# Designing a minibinder for a halobacterial universal stress protein

The target is a universal stress protein from Halobacteria, or possibly one domain of it.

Target sequence: MDCILVAVDDSPEARNALDYALEQFPDATIRVIHVPEFTSGSFDMDAEATVTEQAEQQAADVLEHARELAAERGRPIETEVVFGHPAKATLAYADDNDIEQIVVGSRGQGGMKRILLGSVAETIMRRADCPVTVVR

Starting binder, 70 residues: MRLRLIEFDDRQVLVAFEPDDDEPPVAIAFPPGRRARRLARAYSRLDSDDEYDTPAEALAALDRLIRRAR

Predicted structure:
């Protein structure tokens, strides 16, 4: 049985990527990961404890939304929070878990408007040892 | 919708696109190696002018090419 990795954040492209994976791989195991951002760029920095709690809650929310989307399609998924740099963590996860294919959105949070690919998606596409599907 | 195979760096990239759309909705990049060569062979056996009436038909054809590259 093939295992398909979907890396998600809170972007519409990530939702489209998960939709694609669920539709195109009906017999595969779908694993959904989120790599949270712990830098100051995305979060309120009023207090260190508050930033940590917000990051953990955001990751839980992202993965719960993924579970809700899969449930609408009657599909089970496996979800996991993975720590590290988003592209490197996704690539390492794929290598460590014998992932047959990676599916990602073309843009994530902070992606460039004029570029087809965000920097994370481009890095994964250029460096993965398995096929990478990019969904808009 | 049409399928096209392009080379990007050392990767073979299969793209499903609409002629009127500047950005393709789906692209699949294969790392260099046996699967990429099998993908290129399977693609070369298609009519390069293949058009699909629906996105679903195009995605099914894309999936068939990917499975043949295994």

The site includes a target strand (Val132 to Val135), the helix and loop before it (Glu122 to Pro131), and Tyr20, Gln24, Leu116 and Arg136. All structures and changes in binding here are computed, not measured.

Each mutant is compared with the template, the best design so far. Replaced residues belong to the binder, and the partners they touch belong to the target.

## 1. What does D9P/A29L/D63S do?

Asp9, in a loop, forms a salt bridge with Arg126. Ala29, in strand 3, rests on Met125 and makes backbone hydrogen bonds with Val132. Asp63, in helix 2, grazes Gln24.

Result: The mutant is predicted to be strongly deleterious, with no reliable docking. Proline cannot keep the salt bridge, and leucine may crowd the paired strands.

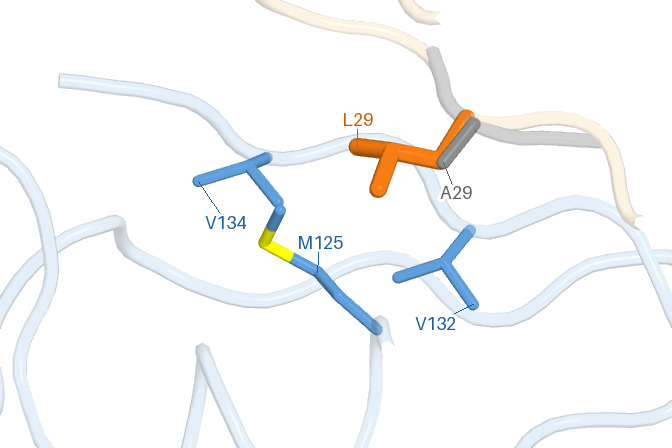
A29L beside target Met125, Val132 and Val134, with the old side chain gray, the new one orange and target residues blue. Only one of the repeated predictions is pictured each time, with dashes for its possible hydrogen bonds; the discussion ignores those that don't recur across predictions.

## 2. How does F8M/A29E/R35K fare?

Phe8, in strand 1, lies against Met125 and Arg126, and Ala29 also touches Met125. Arg35, in helix 1, pairs with Glu100.

Result: These replacements are predicted to be highly deleterious, and the binding mode becomes uncertain. Glutamate probably suits the nonpolar Met125 poorly, though losing the aromatic ring could also matter.

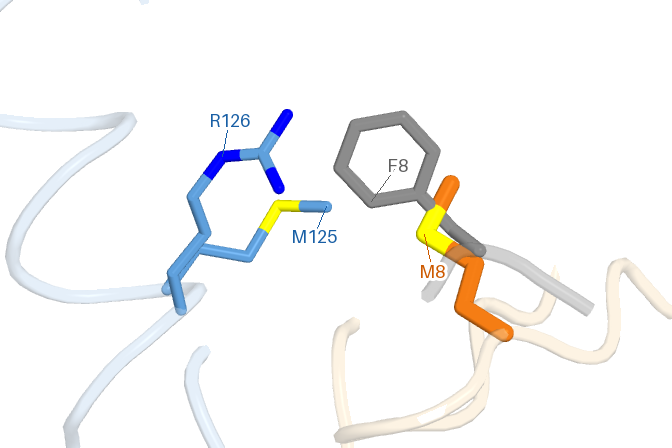
F8M laid onto the template's pose, near target Met125 and Arg126.

## 3. What follows from R11V/R35G?

Arg11, in strand 2, leans on Arg126 and hydrogen-bonds to the backbone of Arg126 and Ala128. Arg35 bridges to Glu100.

Result: The predicted effect is strongly deleterious, leaving no dependable complex. Neither new side chain can supply arginine's polar contacts.

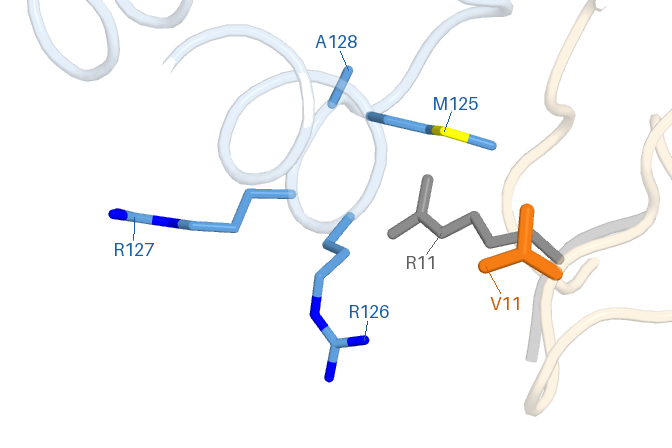
R11V with target Met125, Arg126, Arg127 and Ala128.

## 4. What happens with R11G/A27I?

Arg11 reaches the backbone at the end of the target helix, while Ala27, in strand 3, pairs with the backbone of Val134.

Result: This pair is predicted to be deleterious. Ile27 keeps the pairing, but Gly11 has no lasting contact and the binder shifts. Its Phe8 and Asp9 lose Arg126, and its Glu23 loses a backbone bond to Arg136. New contacts, from binder Gln12 to Met125 and Pro24 to Arg136, apparently fail to compensate.

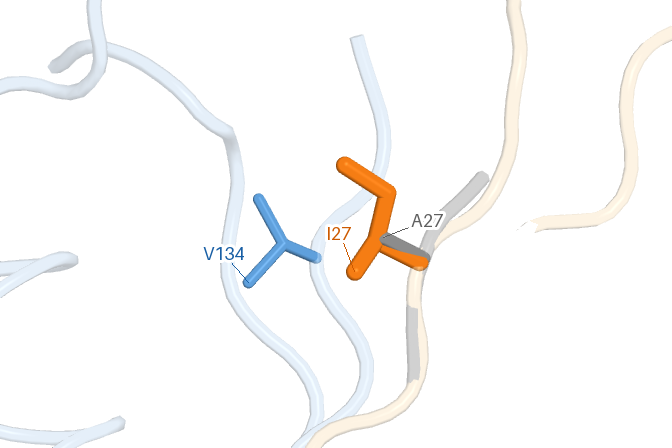
A27I next to target Val134.

## 5. What is the effect of D9N/E23N/P31R?

All three sit in loops. Asp9 pairs with Arg126, while Glu23 pairs with Arg107 and Arg136 and touches Leu116. Pro31 nestles against Asp129, Cys130 and Pro131.

Result: A large deleterious change is predicted, with no trustworthy placement. Removing two acids and adding a base plausibly mismatches this arginine-rich surface.

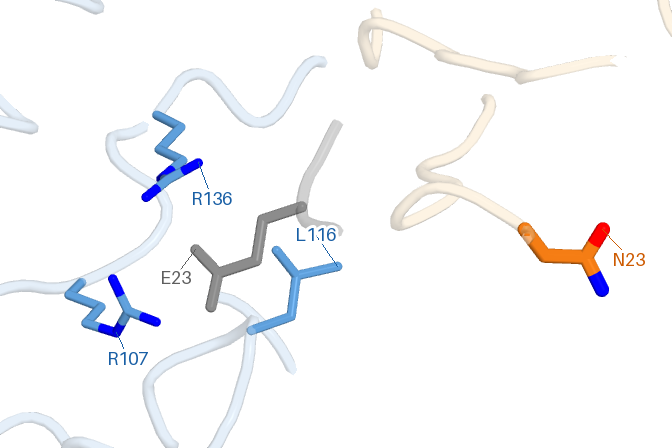
E23N laid onto the template's pose, near target Arg107, Leu116 and Arg136.

## 6. How does F8Y/A29Q/L59K compare?

Phe8 and Ala29 share Met125. Leu59, in helix 2, brushes Tyr20 and Gln24.

Result: The combination is predicted to be strongly deleterious and docks unreliably. Glutamine is another larger residue at position 29, suggesting limited room, although the other replacements may contribute.

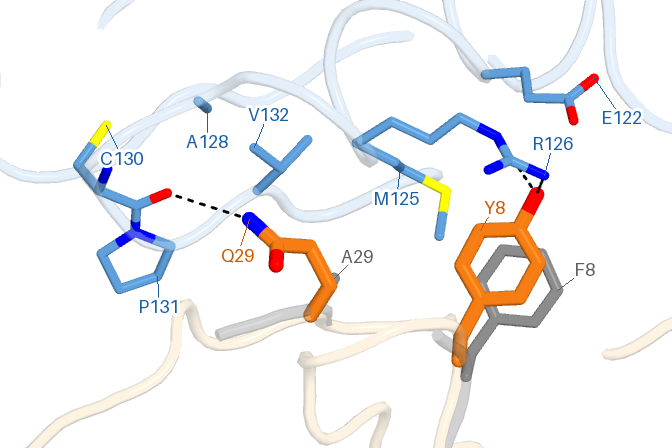
A29Q and F8Y among target Glu122, Met125, Arg126 and neighboring residues.

## 7. What does F8A/F30L change?

Phe8 covers Met125 and Arg126, and Phe30, in strand 3, sits against Pro131.

Result: Replacing both rings is predicted to be highly deleterious, and no convincing pose emerges. Flat aromatic faces pack well on arginine and proline, so lost packing is a likely cause.

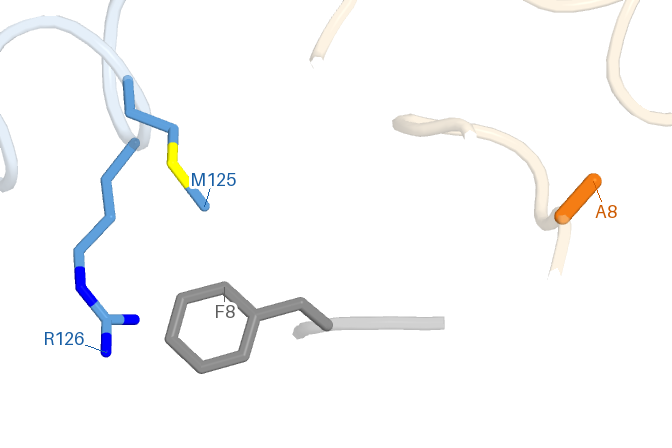
F8A laid onto the template's pose, beside target Met125 and Arg126.

## 8. What comes of F8Y/P31A/D47S?

Phe8 touches the target helix and Pro31 the loop after it. Asp47, in a binder loop, has no regular partner.

Result: This mutant, too, is predicted to be strongly deleterious, without a credible complex. Tyrosine's hydroxyl may fit poorly, or alanine may loosen the loop contact; the two cannot be separated.

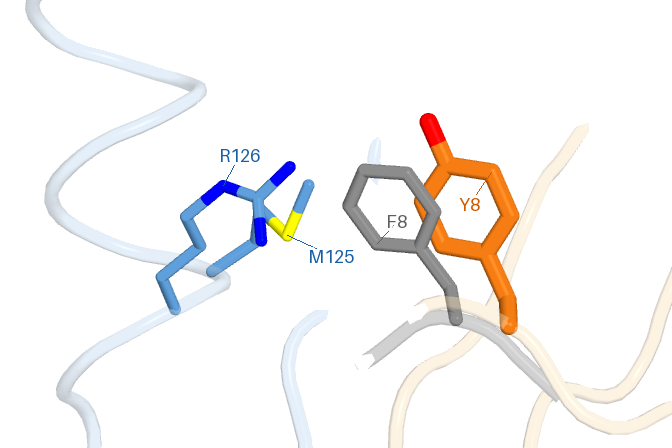
F8Y facing target Met125 and Arg126.

## 9. How does D21E/P31V/R70N behave?

Among the binder's loop residues, Asp21 pairs with Arg136, Pro31 meets Asp129 through Pro131, and the terminal Arg70 pairs with Asp2 and Glu100.

Result: The prediction is severely deleterious, with the docking unresolved. Glu21 preserves the charge, so the loss of proline's shape or of the terminal salt bridges seems more likely responsible.

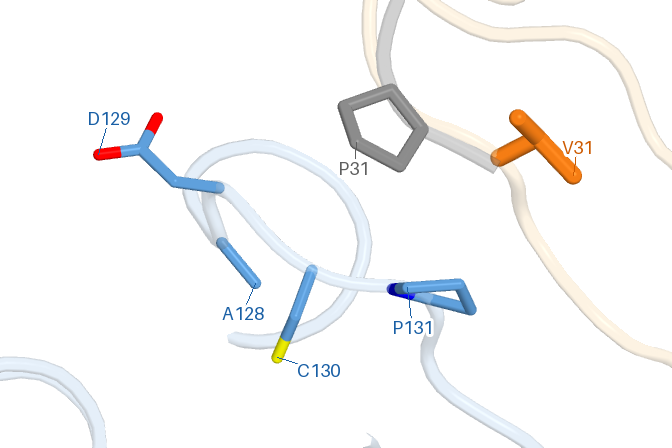
P31V by target Ala128, Asp129, Cys130 and Pro131.

## 10. What does D10G/P25S/L65E do?

Pro25, in strand 3, pairs with the backbone of Arg136. Asp10, in a loop, and Leu65, in helix 2, make no steady contact.

Result: The mutant is predicted to be beneficial and becomes the template. Ser25 keeps the pairing, while Gly10 and Glu65 remain without partners. Binder Phe8 gains packing on Glu122, and Asp9 on Arg126. Glycine may ease the turn beside them, or serine may regularize the strand.

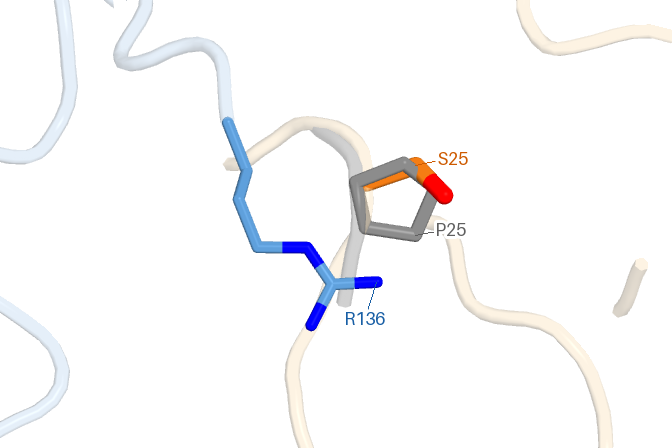
P25S alongside target Arg136.

## 11. What happens with R11N/A56D?

In this template, Arg11 hydrogen-bonds to the backbone of Met125, Arg126 and Ala128 and packs against Arg126 and Arg127. Ala56, in helix 2, skims Gln24.

Result: Together they are predicted to be strongly deleterious. Asn11 retains only the Met125 bond, Asp56 lies near the target's Glu23, and binder Pro31 loses Pro131. Shorter reach and charge repulsion may both contribute.

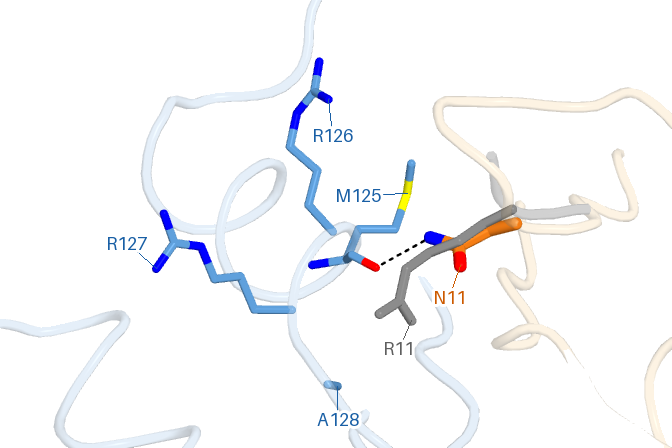
R11N with target Met125, Arg126, Arg127 and Ala128.

## 12. How does D21N/A29L/P31G fare?

Asp21 bridges to Arg136, Ala29 lies on Met125, and Pro31 fits against the target loop.

Result: The set is predicted to be highly deleterious, with no settled binding mode. It removes a charge, adds bulk and frees a rigid backbone, any of which could disturb the interface.

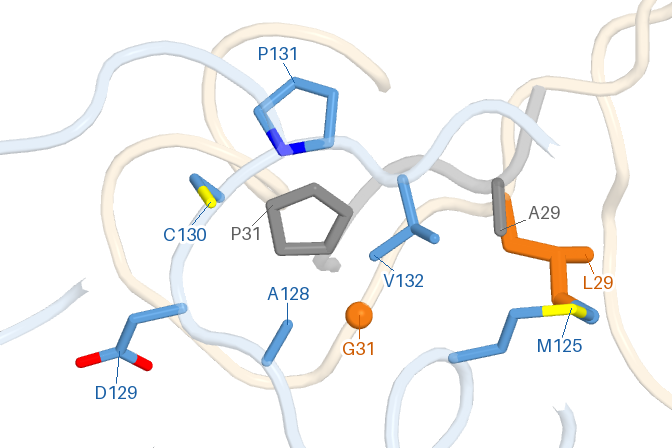
A29L and P31G near target Met125 and Ala128 through Val132.

## 13. What is the effect of R11Y/R35K?

Arg11 holds the end of the target helix, while Arg35 now only brushes Glu100 and Pro131.

Result: A strongly deleterious effect is predicted. Tyr11 keeps packing and a backbone bond with Arg126 alone, and binder Phe8, Asp9 and Val13 lose packing on the helix. Lys35 gains a salt bridge with Glu100 and binder Leu59 meets Tyr20, but these seem no substitute for arginine's several hydrogen bonds.

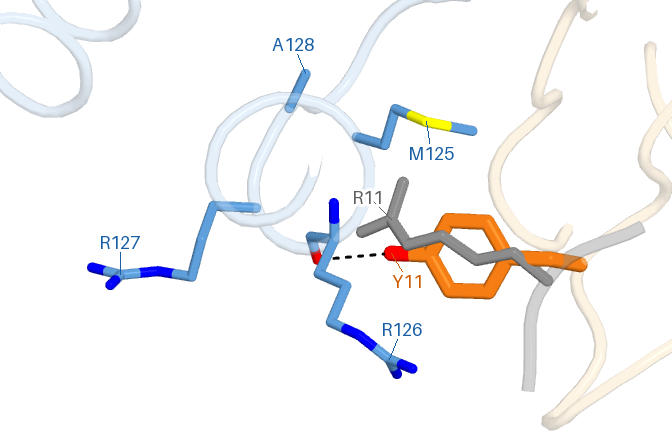
R11Y against target Met125, Arg126, Arg127 and Ala128.

## 14. What follows from F30Y/R35E/T54S?

Phe30 rests on Pro131, Arg35 grazes Glu100 and Pro131, and Thr54, in a loop, has no steady partner.

Result: This trio is predicted to be beneficial and is carried forward. Tyr30 preserves the ring contact, Glu35 just touches Pro131, and Ser54 stays free. The contacts do not explain the gain, but a positive charge at position 35 appears dispensable.

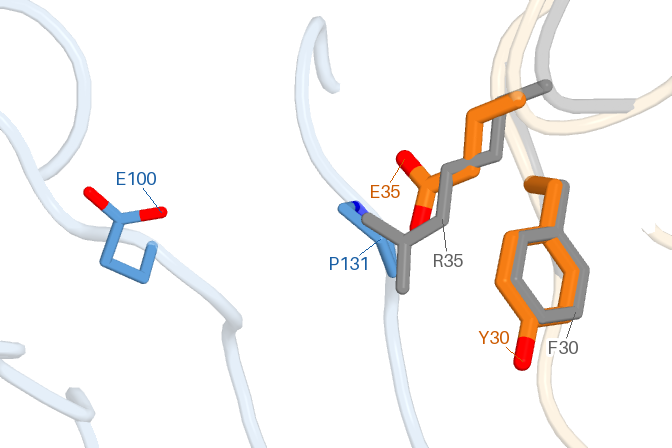
F30Y and R35E near target Glu100 and Pro131.

## 15. What does L39V/A69L change?

Neither Leu39, in helix 1, nor Ala69, near the chain's end, consistently touches the target.

Result: The pair is predicted to be beneficial and joins the template. Neither new residue gains a partner, so any explanation, such as better internal packing, is speculative.

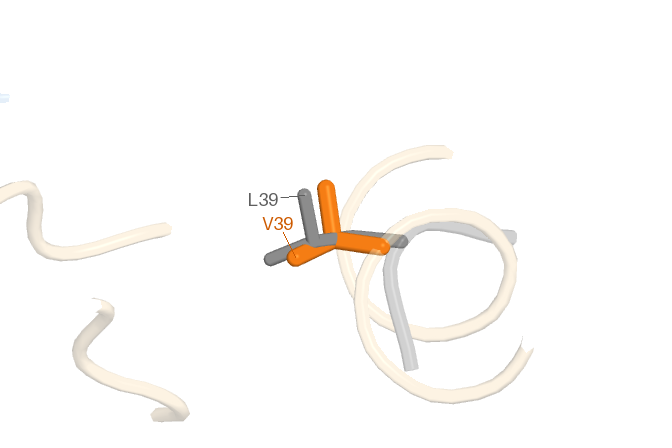
L39V, with no target residue close enough to draw.

## 16. How does Y30W/P31A/S44G compare?

Tyr30 lies on Pro131, and Pro31 spans Asp129, Cys130 and Pro131. Ser44, in helix 1, has no lasting contact.

Result: These replacements are predicted to be deleterious. Trp30 still meets Pro131 and binder Arg11 gains a backbone bond to Met125, but Ala31 touches only Asp129. Reduced loop packing is a plausible cause, though Gly44, still without a partner, could also weaken its helix.

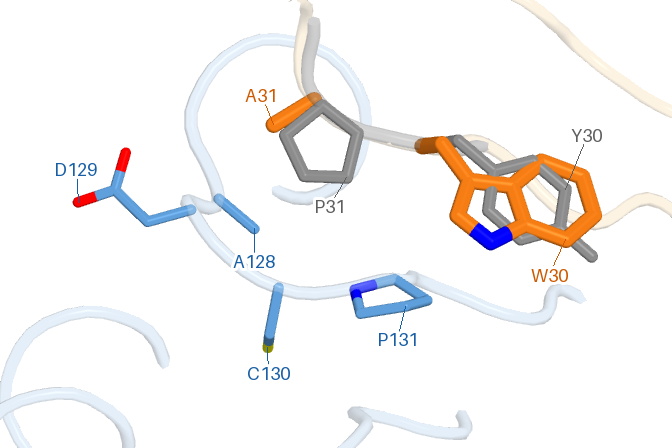
P31A and Y30W beside target Ala128, Asp129, Cys130 and Pro131.

## What does this target want from a binder?

The best design is mutant 15, which carries D10G/P25S/F30Y/R35E/L39V/T54S/L65E/A69L. It is predicted to be far better than the start, with a confidently modelled interface.

Final sequence: MRLRLIEFDGRQVLVAFEPDDDEPSVAIAYPPGREARRVARAYSRLDSDDEYDSPAEALAALDREIRRLR

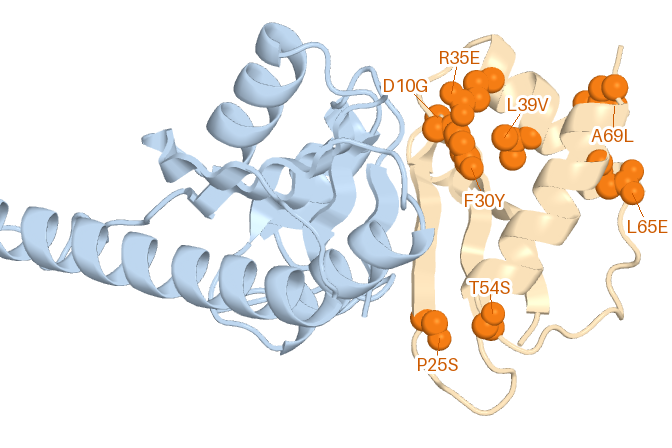
The final complex, with the target pale blue, the binder pale orange and side chains that differ from the start as orange spheres.

The predictions favor a binder strand whose positions 25, 27 and 29 pair with the backbone of target Arg136, Val134 and Val132. Position 29 appears to need a small side chain against Met125. Next come an aromatic ring at 30, on Pro131, and proline at 31, against the target loop.

At the target helix, they favor phenylalanine at binder position 8, aspartate at 9 and arginine at 11, all engaging Arg126. Acids at binder positions 21 and 23 complement Arg136.

The predictions argue against enlarging binder Ala29, replacing Phe8, Arg11 or Pro31, neutralizing those acids, or placing an acid near target Glu23. Every mutant changes several residues, so these preferences are inferred from patterns and no single replacement's effect is isolated.